The target is a transcriptional regulator from Bacillales.

Target sequence: MKLGRNDIPKLEEYWINHSELKKQLQFRRFELLYYQPDTNVGGGKSNIPTAPTEQEAIKLTQDELYNNLKRITESIDKVYHNLDDDSKFIIHARYFDTNVDCYEWEDIAHELTKMRQDDRVVSRNAVLRKRNKIMEDTAVRIGWVSVQAMLTS

Starting minibinder sequence: MTEEELKKMYEEAKKMYKELMEEYKELKKNGKTEESRREVHKKFKKFMLLSFEIMDNAKKHFPYAYDTLVDEIEKWLENAFDASAEVFR

Predicted starting complex, target first:
């Protein structure tokens, strides 16, 4: 999938915030499944159907926030787990806020060059091409709609 | 933070997970009340919050251990959700 100039930064925000999105997903699931609204103040004499698991399943499938968070986080997980070691290093250095003093694209390229078992150089542009591929794969799995892709089809 | 502190948090979460799963087994066998449901879900919430704290510290301080920890803890959370659904079906 081809991405427009403003698509990349938006997809990068999902990667930067991936752990927070996962937390929100699980909190939403917990909220939908275990919230018990107070509908009877006077003593709880309701013997209305006691199948909370069926009601919980209906709430999950109908909740747009839950479904969107699930799709986004699972897509990122799948992209991440299929990445080669160099791409995982890029993701950790740039987005996952590691303790490595290696954030700028030039520094990432330098570290990848040092990690090679041969004398080949990893350029800054090679790192950016890997980053672009990661974001393209993420966009495909999420079902991203790009104005640029629509214009070129 | 320190590797030893993260290890302590991990062992506490693992203990909480095992206790939670045993509690769901006992609820399925011995019956459940509104009070026991509230109590087990309170324990589940504590386990979930500790789990996220572990993953945050691993992401920040131990990035190459992060995949393994996330995969394991997500499996524990999923198993706990499944156990709750089975008991309260």
């Amino acid at each position: 999938m081809k991405l427009g100039r403003n698509d990349i930064p938006k997809l990068e925000e999902y990667w930067i915030n991936h752990s927070e999105l996962k937390k929100q997903l699980q909190f939403r699931r917990f909220e939908l499944l275990y919230y018990q609204p107070d509908t009877n103040v006077g003593g709880g004499k309701s013997n209305i159907p006691t199948a909370p698991t069926e009601q919980e399943a209906i709430k999950l499938t109908q909740d747009e926030l839950y479904n969107n968070l699930k799709r986004i986080t699972e897509s990122i997980d799948k992209v991440y787990h299929n990445l080669d070691d160099d791409s995982k290093f890029i993701i950790h250095a740039r987005y996952f806020d590691t303790n490595v003093d290696c954030y700028e694209w030039e520094d990432i390229a330098h570290e990848l060059t040092k990690m090679r078992q041969d004398d080949r150089v990893v350029s800054r542009n090679a790192v950016l091409r890997k980053r672009n591929k990661i974001m393209e794969d993420t966009a495909v799995r999420i079902g991203w709609v790009s104005v640029q892709a629509m214009l070129t089809s | 933070m320190t590797e030893e502190e993260l290890k302590k948090m991990y062992e506490e979460a693992k203990k909480m997970y095992k206790e939670l799963m045993e509690e769901y087994k006992e609820l399925k066998k011995n019956g459940k009340t509104e009070e026991s449901r509230r109590e087990v879900h309170k324990k589940f919430k504590k386990f979930m919050l500790l789990s996220f704290e572990i993953m945050d510290n691993a992401k920040k301080h131990f990035p190459y251990a992060y995949d393994t920890l996330v995969d394991e803890i997500e499996k524990w959370l999923e198993n706990a959700f499944d156990a709750s659904a089975e008991v309260f079906r």

All structures and outcomes here come from comparing computer predictions, and none is measured.

## Design 1: K45F/Y64K/F81L

K45F/Y64K/F81L scores below the starting binder, which is the current lead. In the lead, K45 on helix 2 lies against target F30. On helix 3, binder F81 rests on target R29 and L33, while binder Y64 has no steady partner. The mutant cannot be placed reliably, so its contacts are unknown. Leucine may cover less surface than the ring, but no single mutation can be blamed.

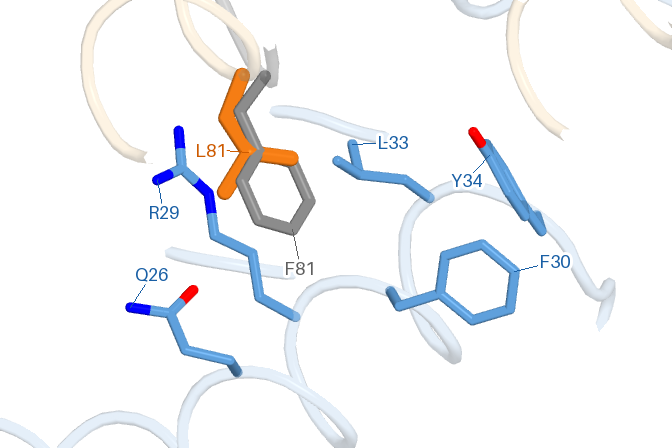
F81L beside target R29, F30 and L33, with the old side chain gray, the new one orange and target residues blue. Throughout, dashed lines are the polar contacts of just the one model drawn; only those that persist from model to model count as bonds in the text.

## Design 2: E78M/A85N

E78M/A85N is predicted to destabilize the complex greatly. On the lead's helix 3, E78 forms a salt bridge with target R29, and the A85 backbone hydrogen-bonds to target T53. Methionine has no charge to offer arginine, and asparagine needs more room than alanine. Either could matter, but the mutant's position is too uncertain to tell.

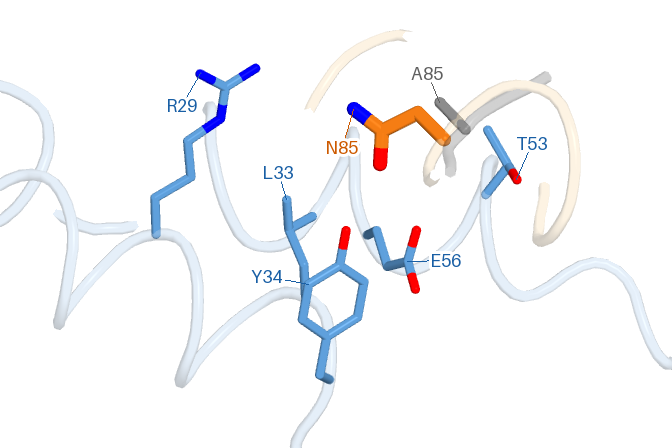
A85N, overlaid on the earlier pose, near target L33, Y34 and T53.

## Design 3: E78A

On its own, E78A scores below the current lead. Alanine removes the carboxylate that pairs with target R29. No dependable binding mode emerges, but this single mutation suggests that the salt bridge is worth keeping.

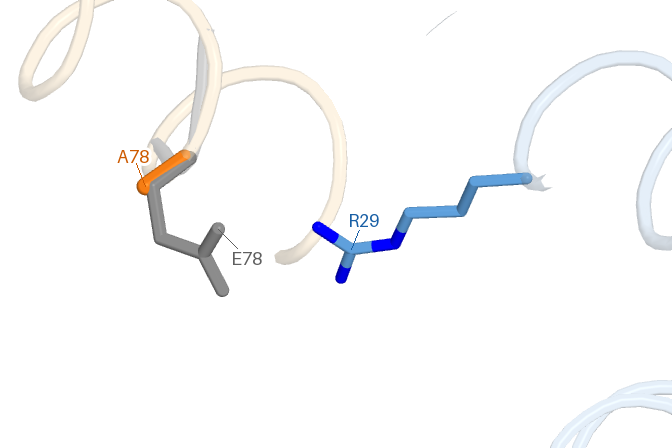
E78A and target R29, with the variant set on the earlier pose.

## Design 4: Y66I

Y66I scores about level with the current lead and is not kept. Binder Y66, on helix 3, sits against target H92 and F96, whereas isoleucine finds no steady partner. Elsewhere, binder F81 gains contact with target F30, and binder K59 loses its hydrogen bond to target S19. Either these changes offset one another or the tyrosine contributes little.

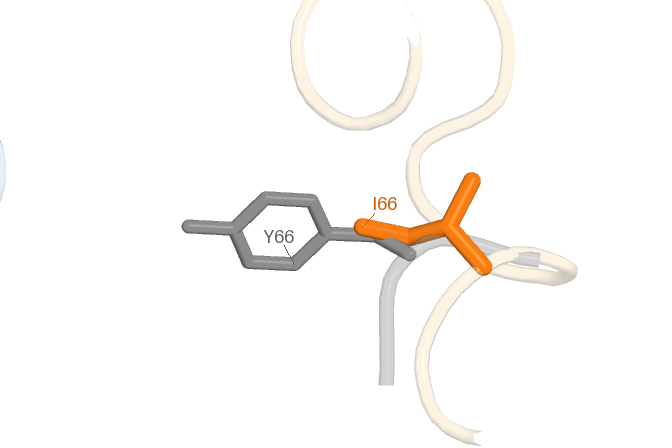
Y66I, with the old binder laid onto the new pose and no target residue near enough to draw.

## Design 5: M48Q

With M48Q, the binder scores far below the current lead. M48 projects from helix 2 onto target Q26, F27 and F30. Glutamine is similar in length but ends in a polar amide, which is costly to bury without hydrogen-bond partners. That mismatch with two aromatic rings is a likely cause, although the new contacts cannot be established.

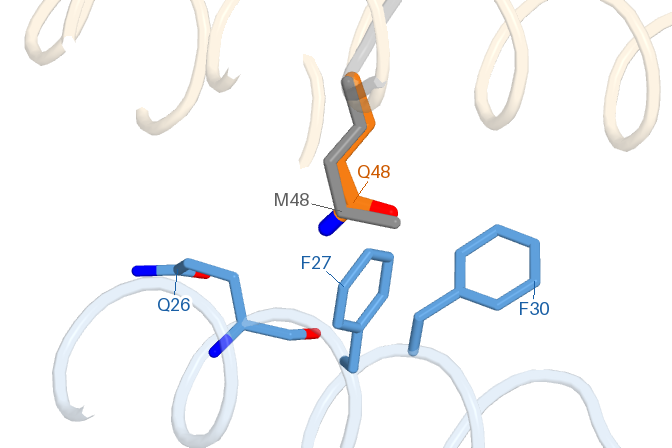
M48Q on the earlier pose, facing target Q26, F27 and F30.

## Design 6: F81I/R89E

The pair F81I/R89E is predicted to destabilize the complex. Binder F81 offers a flat ring to target R29 and L33, and branched isoleucine may fit them less well. Binder R89, at the chain's end, only grazes target T53, yet reversing its charge could also matter. The mutant has no trustworthy placement to settle the question.

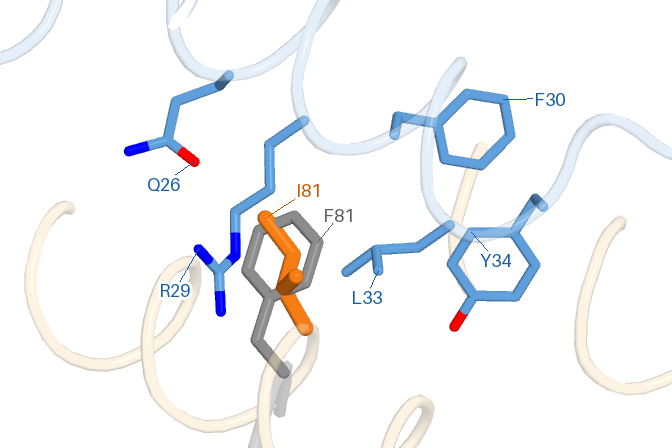
F81I among target Q26, R29, F30, L33 and Y34.

## Design 7: E78K

E78K scores below the current lead. It puts a positive charge where the binder had an acid paired with target R29, and the resulting arrangement is uncertain. Repulsion is plausible, but alanine also loses ground here, so the missing salt bridge may be explanation enough.

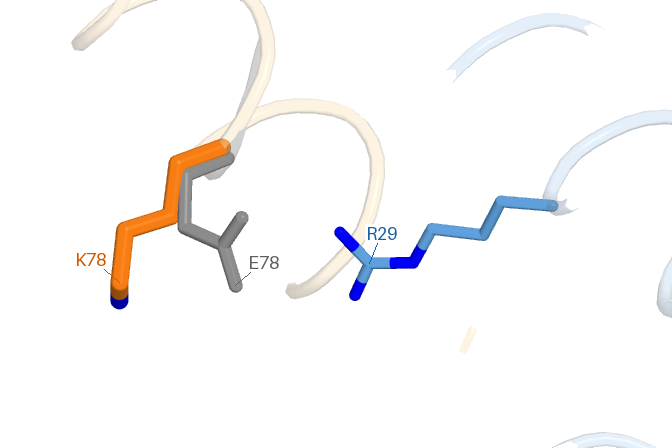
E78K opposite target R29, superimposed on the earlier pose.

## Design 8: H41Q/F44L/F81K

A large destabilization is predicted for H41Q/F44L/F81K. The binder gives up three rings: H41 against target Y34, F44 against target F30, and F81 against target R29 and L33. Lysine would also bring positive charge near that arginine. Lost packing across both helices is a reasonable inference, though the complex is unresolved and the mutations cannot be separated.

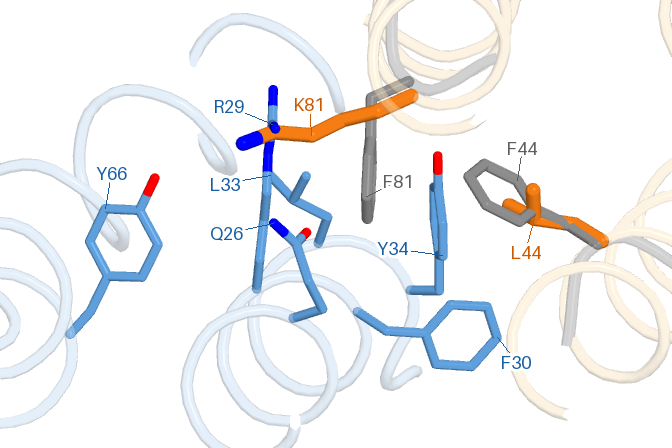
F81K and F44L on the earlier pose, near target R29, F30, L33 and Y34.

## Design 9: F44W/K45F/D71G

F44W/K45F/D71G scores far below the current lead. Binder F44 and K45 both meet target F30, and bulkier rings might crowd it. On helix 3, glycine removes the side chain that hydrogen-bonds to target H81, and it also tends to weaken helices. Without a reliable model of the complex, these remain possibilities.

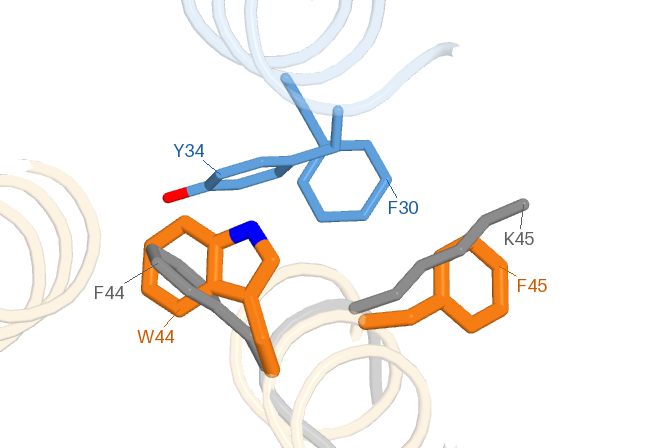
K45F and F44W beside target F30 and Y34, overlaid on the earlier pose.

## Design 10: D67L/F88K

D67L/F88K leaves predicted stability essentially unchanged, so the lead stays. At binder position 67 on helix 3, leucine still touches target Y80 but loses aspartate's hydrogen bond to it and the salt bridge to target K88. In the binder's terminal loop, F88 only brushes target P52 and T53. Its lysine replacement hydrogen-bonds to the backbone of target L33 and pairs with target E56. Binder F81 also reaches target F30, so gains may balance losses.

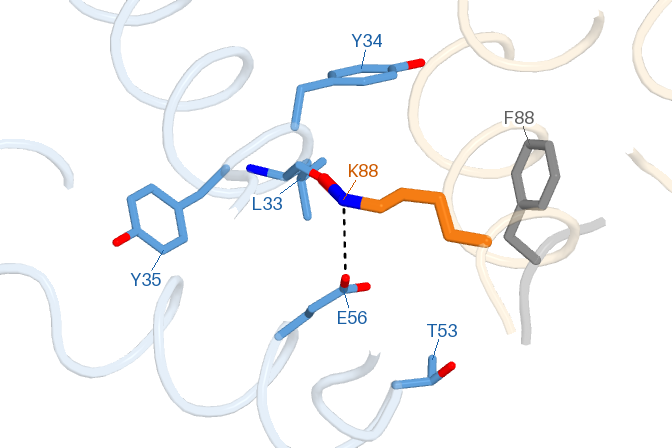
F88K with target L33, Y34, Y35, T53 and E56.

## Design 11: F88I

F88I is predicted to stabilize the complex and becomes the current lead. Where phenylalanine skims target P52 and T53, isoleucine settles against target Y34. Binder Y24 gains a hydrogen bond to that tyrosine, while binder Y66 and F81 add contacts with target Y80 and F30, respectively. A compact hydrophobic side chain that finds a partner seems more useful than a large one that hardly engages.

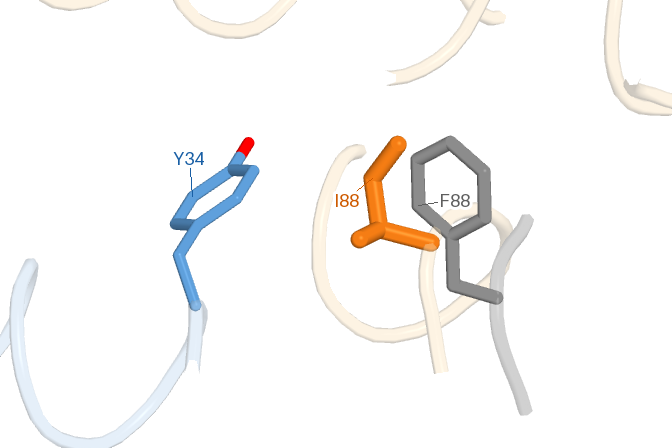
F88I and target Y34, with the old binder superimposed on the new pose.

## Design 12: K60E/E78A/F81I

Adding K60E/E78A/F81I gives a design that scores far below the current lead. Binder K60, on helix 2, has only glancing contact with target F96, D97 and T98, and glutamate might repel the aspartate. The other mutations remove the salt bridge to target R29 and the ring lying on target R29, F30 and L33. The mutant's placement is unclear, but E78A is unfavorable alone and probably contributes.

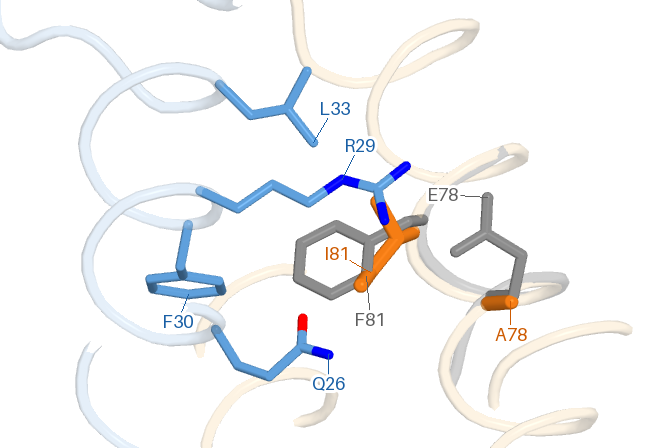
F81I and E78A on the earlier pose, with target Q26, R29, F30 and L33.

## Design 13: F81Y

F81Y is predicted to destabilize the complex sharply. Tyrosine adds only a hydroxyl to the binder ring that meets target R29, F30 and L33, yet no convincing binding mode remains. The site may lack room or a hydrogen-bond partner for that group. Being aromatic is apparently not enough.

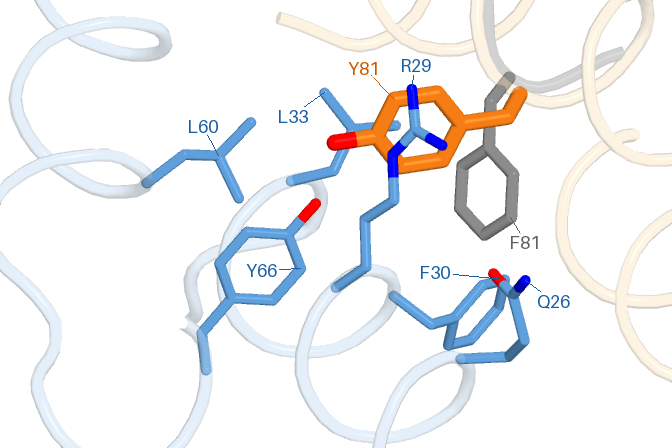
F81Y, set on the earlier pose, near target R29, F30, L33, L60 and Y66.

## Design 14: V40H

V40H scores above the current lead and is carried forward with F88I. On helix 2, valine has no steady target contact, while the longer histidine just reaches target Y34. Binder R37 now hydrogen-bonds to that tyrosine's backbone and leans on target Q36, and binder K60 gains a backbone hydrogen bond to target T98. Binder Y24 and S84 lose their hydrogen bonds to target Y34. The light histidine contact hardly explains the gain, which may come from this rearrangement.

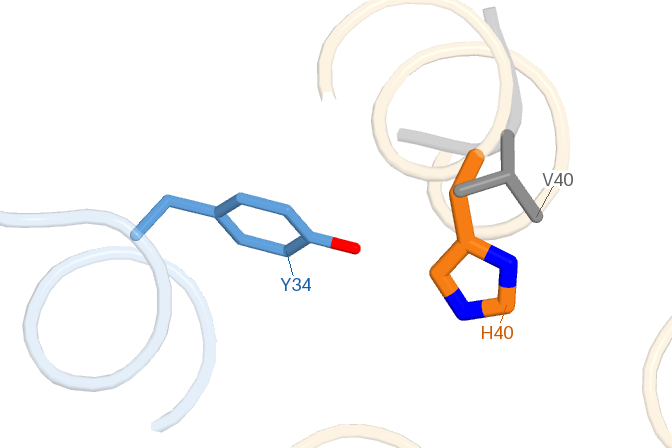
V40H next to target Y34.

## Design 15: M48I/P63G/Y64F

Together, M48I/P63G/Y64F are predicted to stabilize the complex, and all three are kept. Binder I48 loses methionine's contact with target Q26 but stays on target F27 and F30, preserving the nonpolar character that M48Q gave up. In the binder's connecting loop, P63 lay against target H92 and T98, whereas glycine scarcely meets the histidine.

Binder F64, unlike the unengaged tyrosine, nestles among target D85, K88, F89 and H92. A more flexible loop may let this less polar ring turn inward, though no variant isolates that effect. Elsewhere, binder F52 trades target F27 for K22, and binder D67 gains a hydrogen bond to target Y80. Binder K59 exchanges hydrogen bonds with target H18 and S19 for contact with target H92.

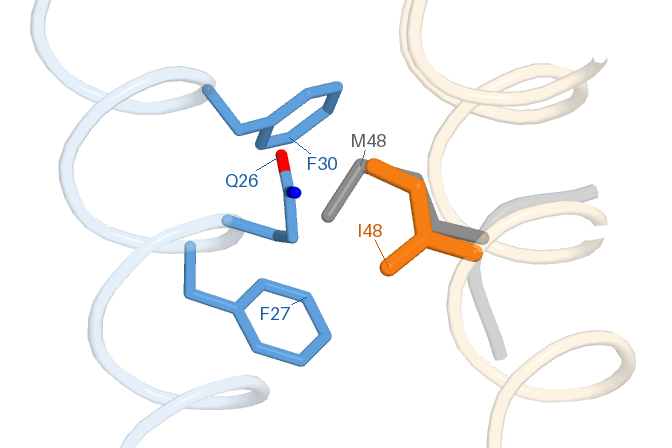
M48I with target Q26, F27 and F30.

## Design 16: K59I/S84A

K59I/S84A scores above the current lead and replaces it. Binder K59, on helix 2, touches target H92 but sits near the like charge of target K22. Isoleucine removes that charge, lies against target H92 and F96, and makes a backbone hydrogen bond to target T98. On helix 3, A84 rests on target L33, which serine only brushed. Binder R37, K60 and D71 add contacts with target Y34, N99 and H81, respectively. Both mutations plausibly suit their nonpolar neighbors, but their shares are unknown.

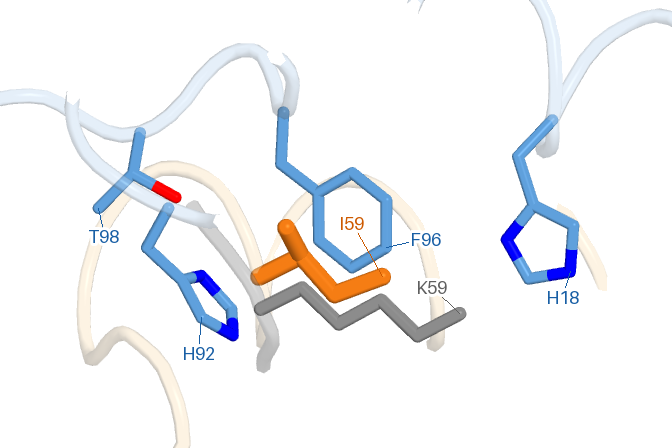
K59I near target H18, H92, F96 and T98.

## What the predictions favor

The best design is Design 16, which carries V40H/M48I/K59I/P63G/Y64F/S84A/F88I. It scores far above the start, and its interface is predicted with confidence.

Final sequence: MTEEELKKMYEEAKKMYKELMEEYKELKKNGKTEESRREHHKKFKKFILLSFEIMDNAIKHFGFAYDTLVDEIEKWLENAFDAAAEVIR

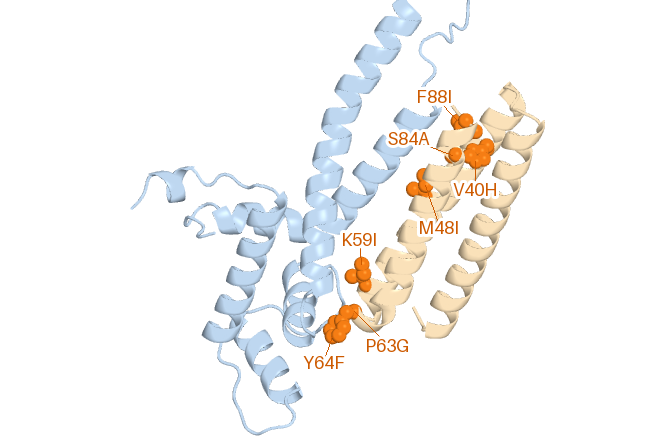
The final complex, with the target pale blue, the binder pale orange and side chains that differ from the start as orange spheres.

The predictions favor hydrophobic cover for target F27, F30, L33 and Y34. The binder supplies it through F44, I48, L49, F81, A84 and I88, with R37, H40 and H41 gathered around the target tyrosine. Binder position 48 appears to need a nonpolar side chain, and at 81 every design without phenylalanine scores lower. A second patch, target F89, H92 and F96, takes the binder's nonpolar I59 and F64, each introduced alongside other mutations.

Around these patches, binder acids meet target bases: D56 with K23, D67 with K88, E74 with K22, and E78 and D82 with R29. Of these, E78 has the clearest support. The predictions argue against removing or reversing its charge, placing a polar amide at binder position 48, or adding even a hydroxyl to binder F81.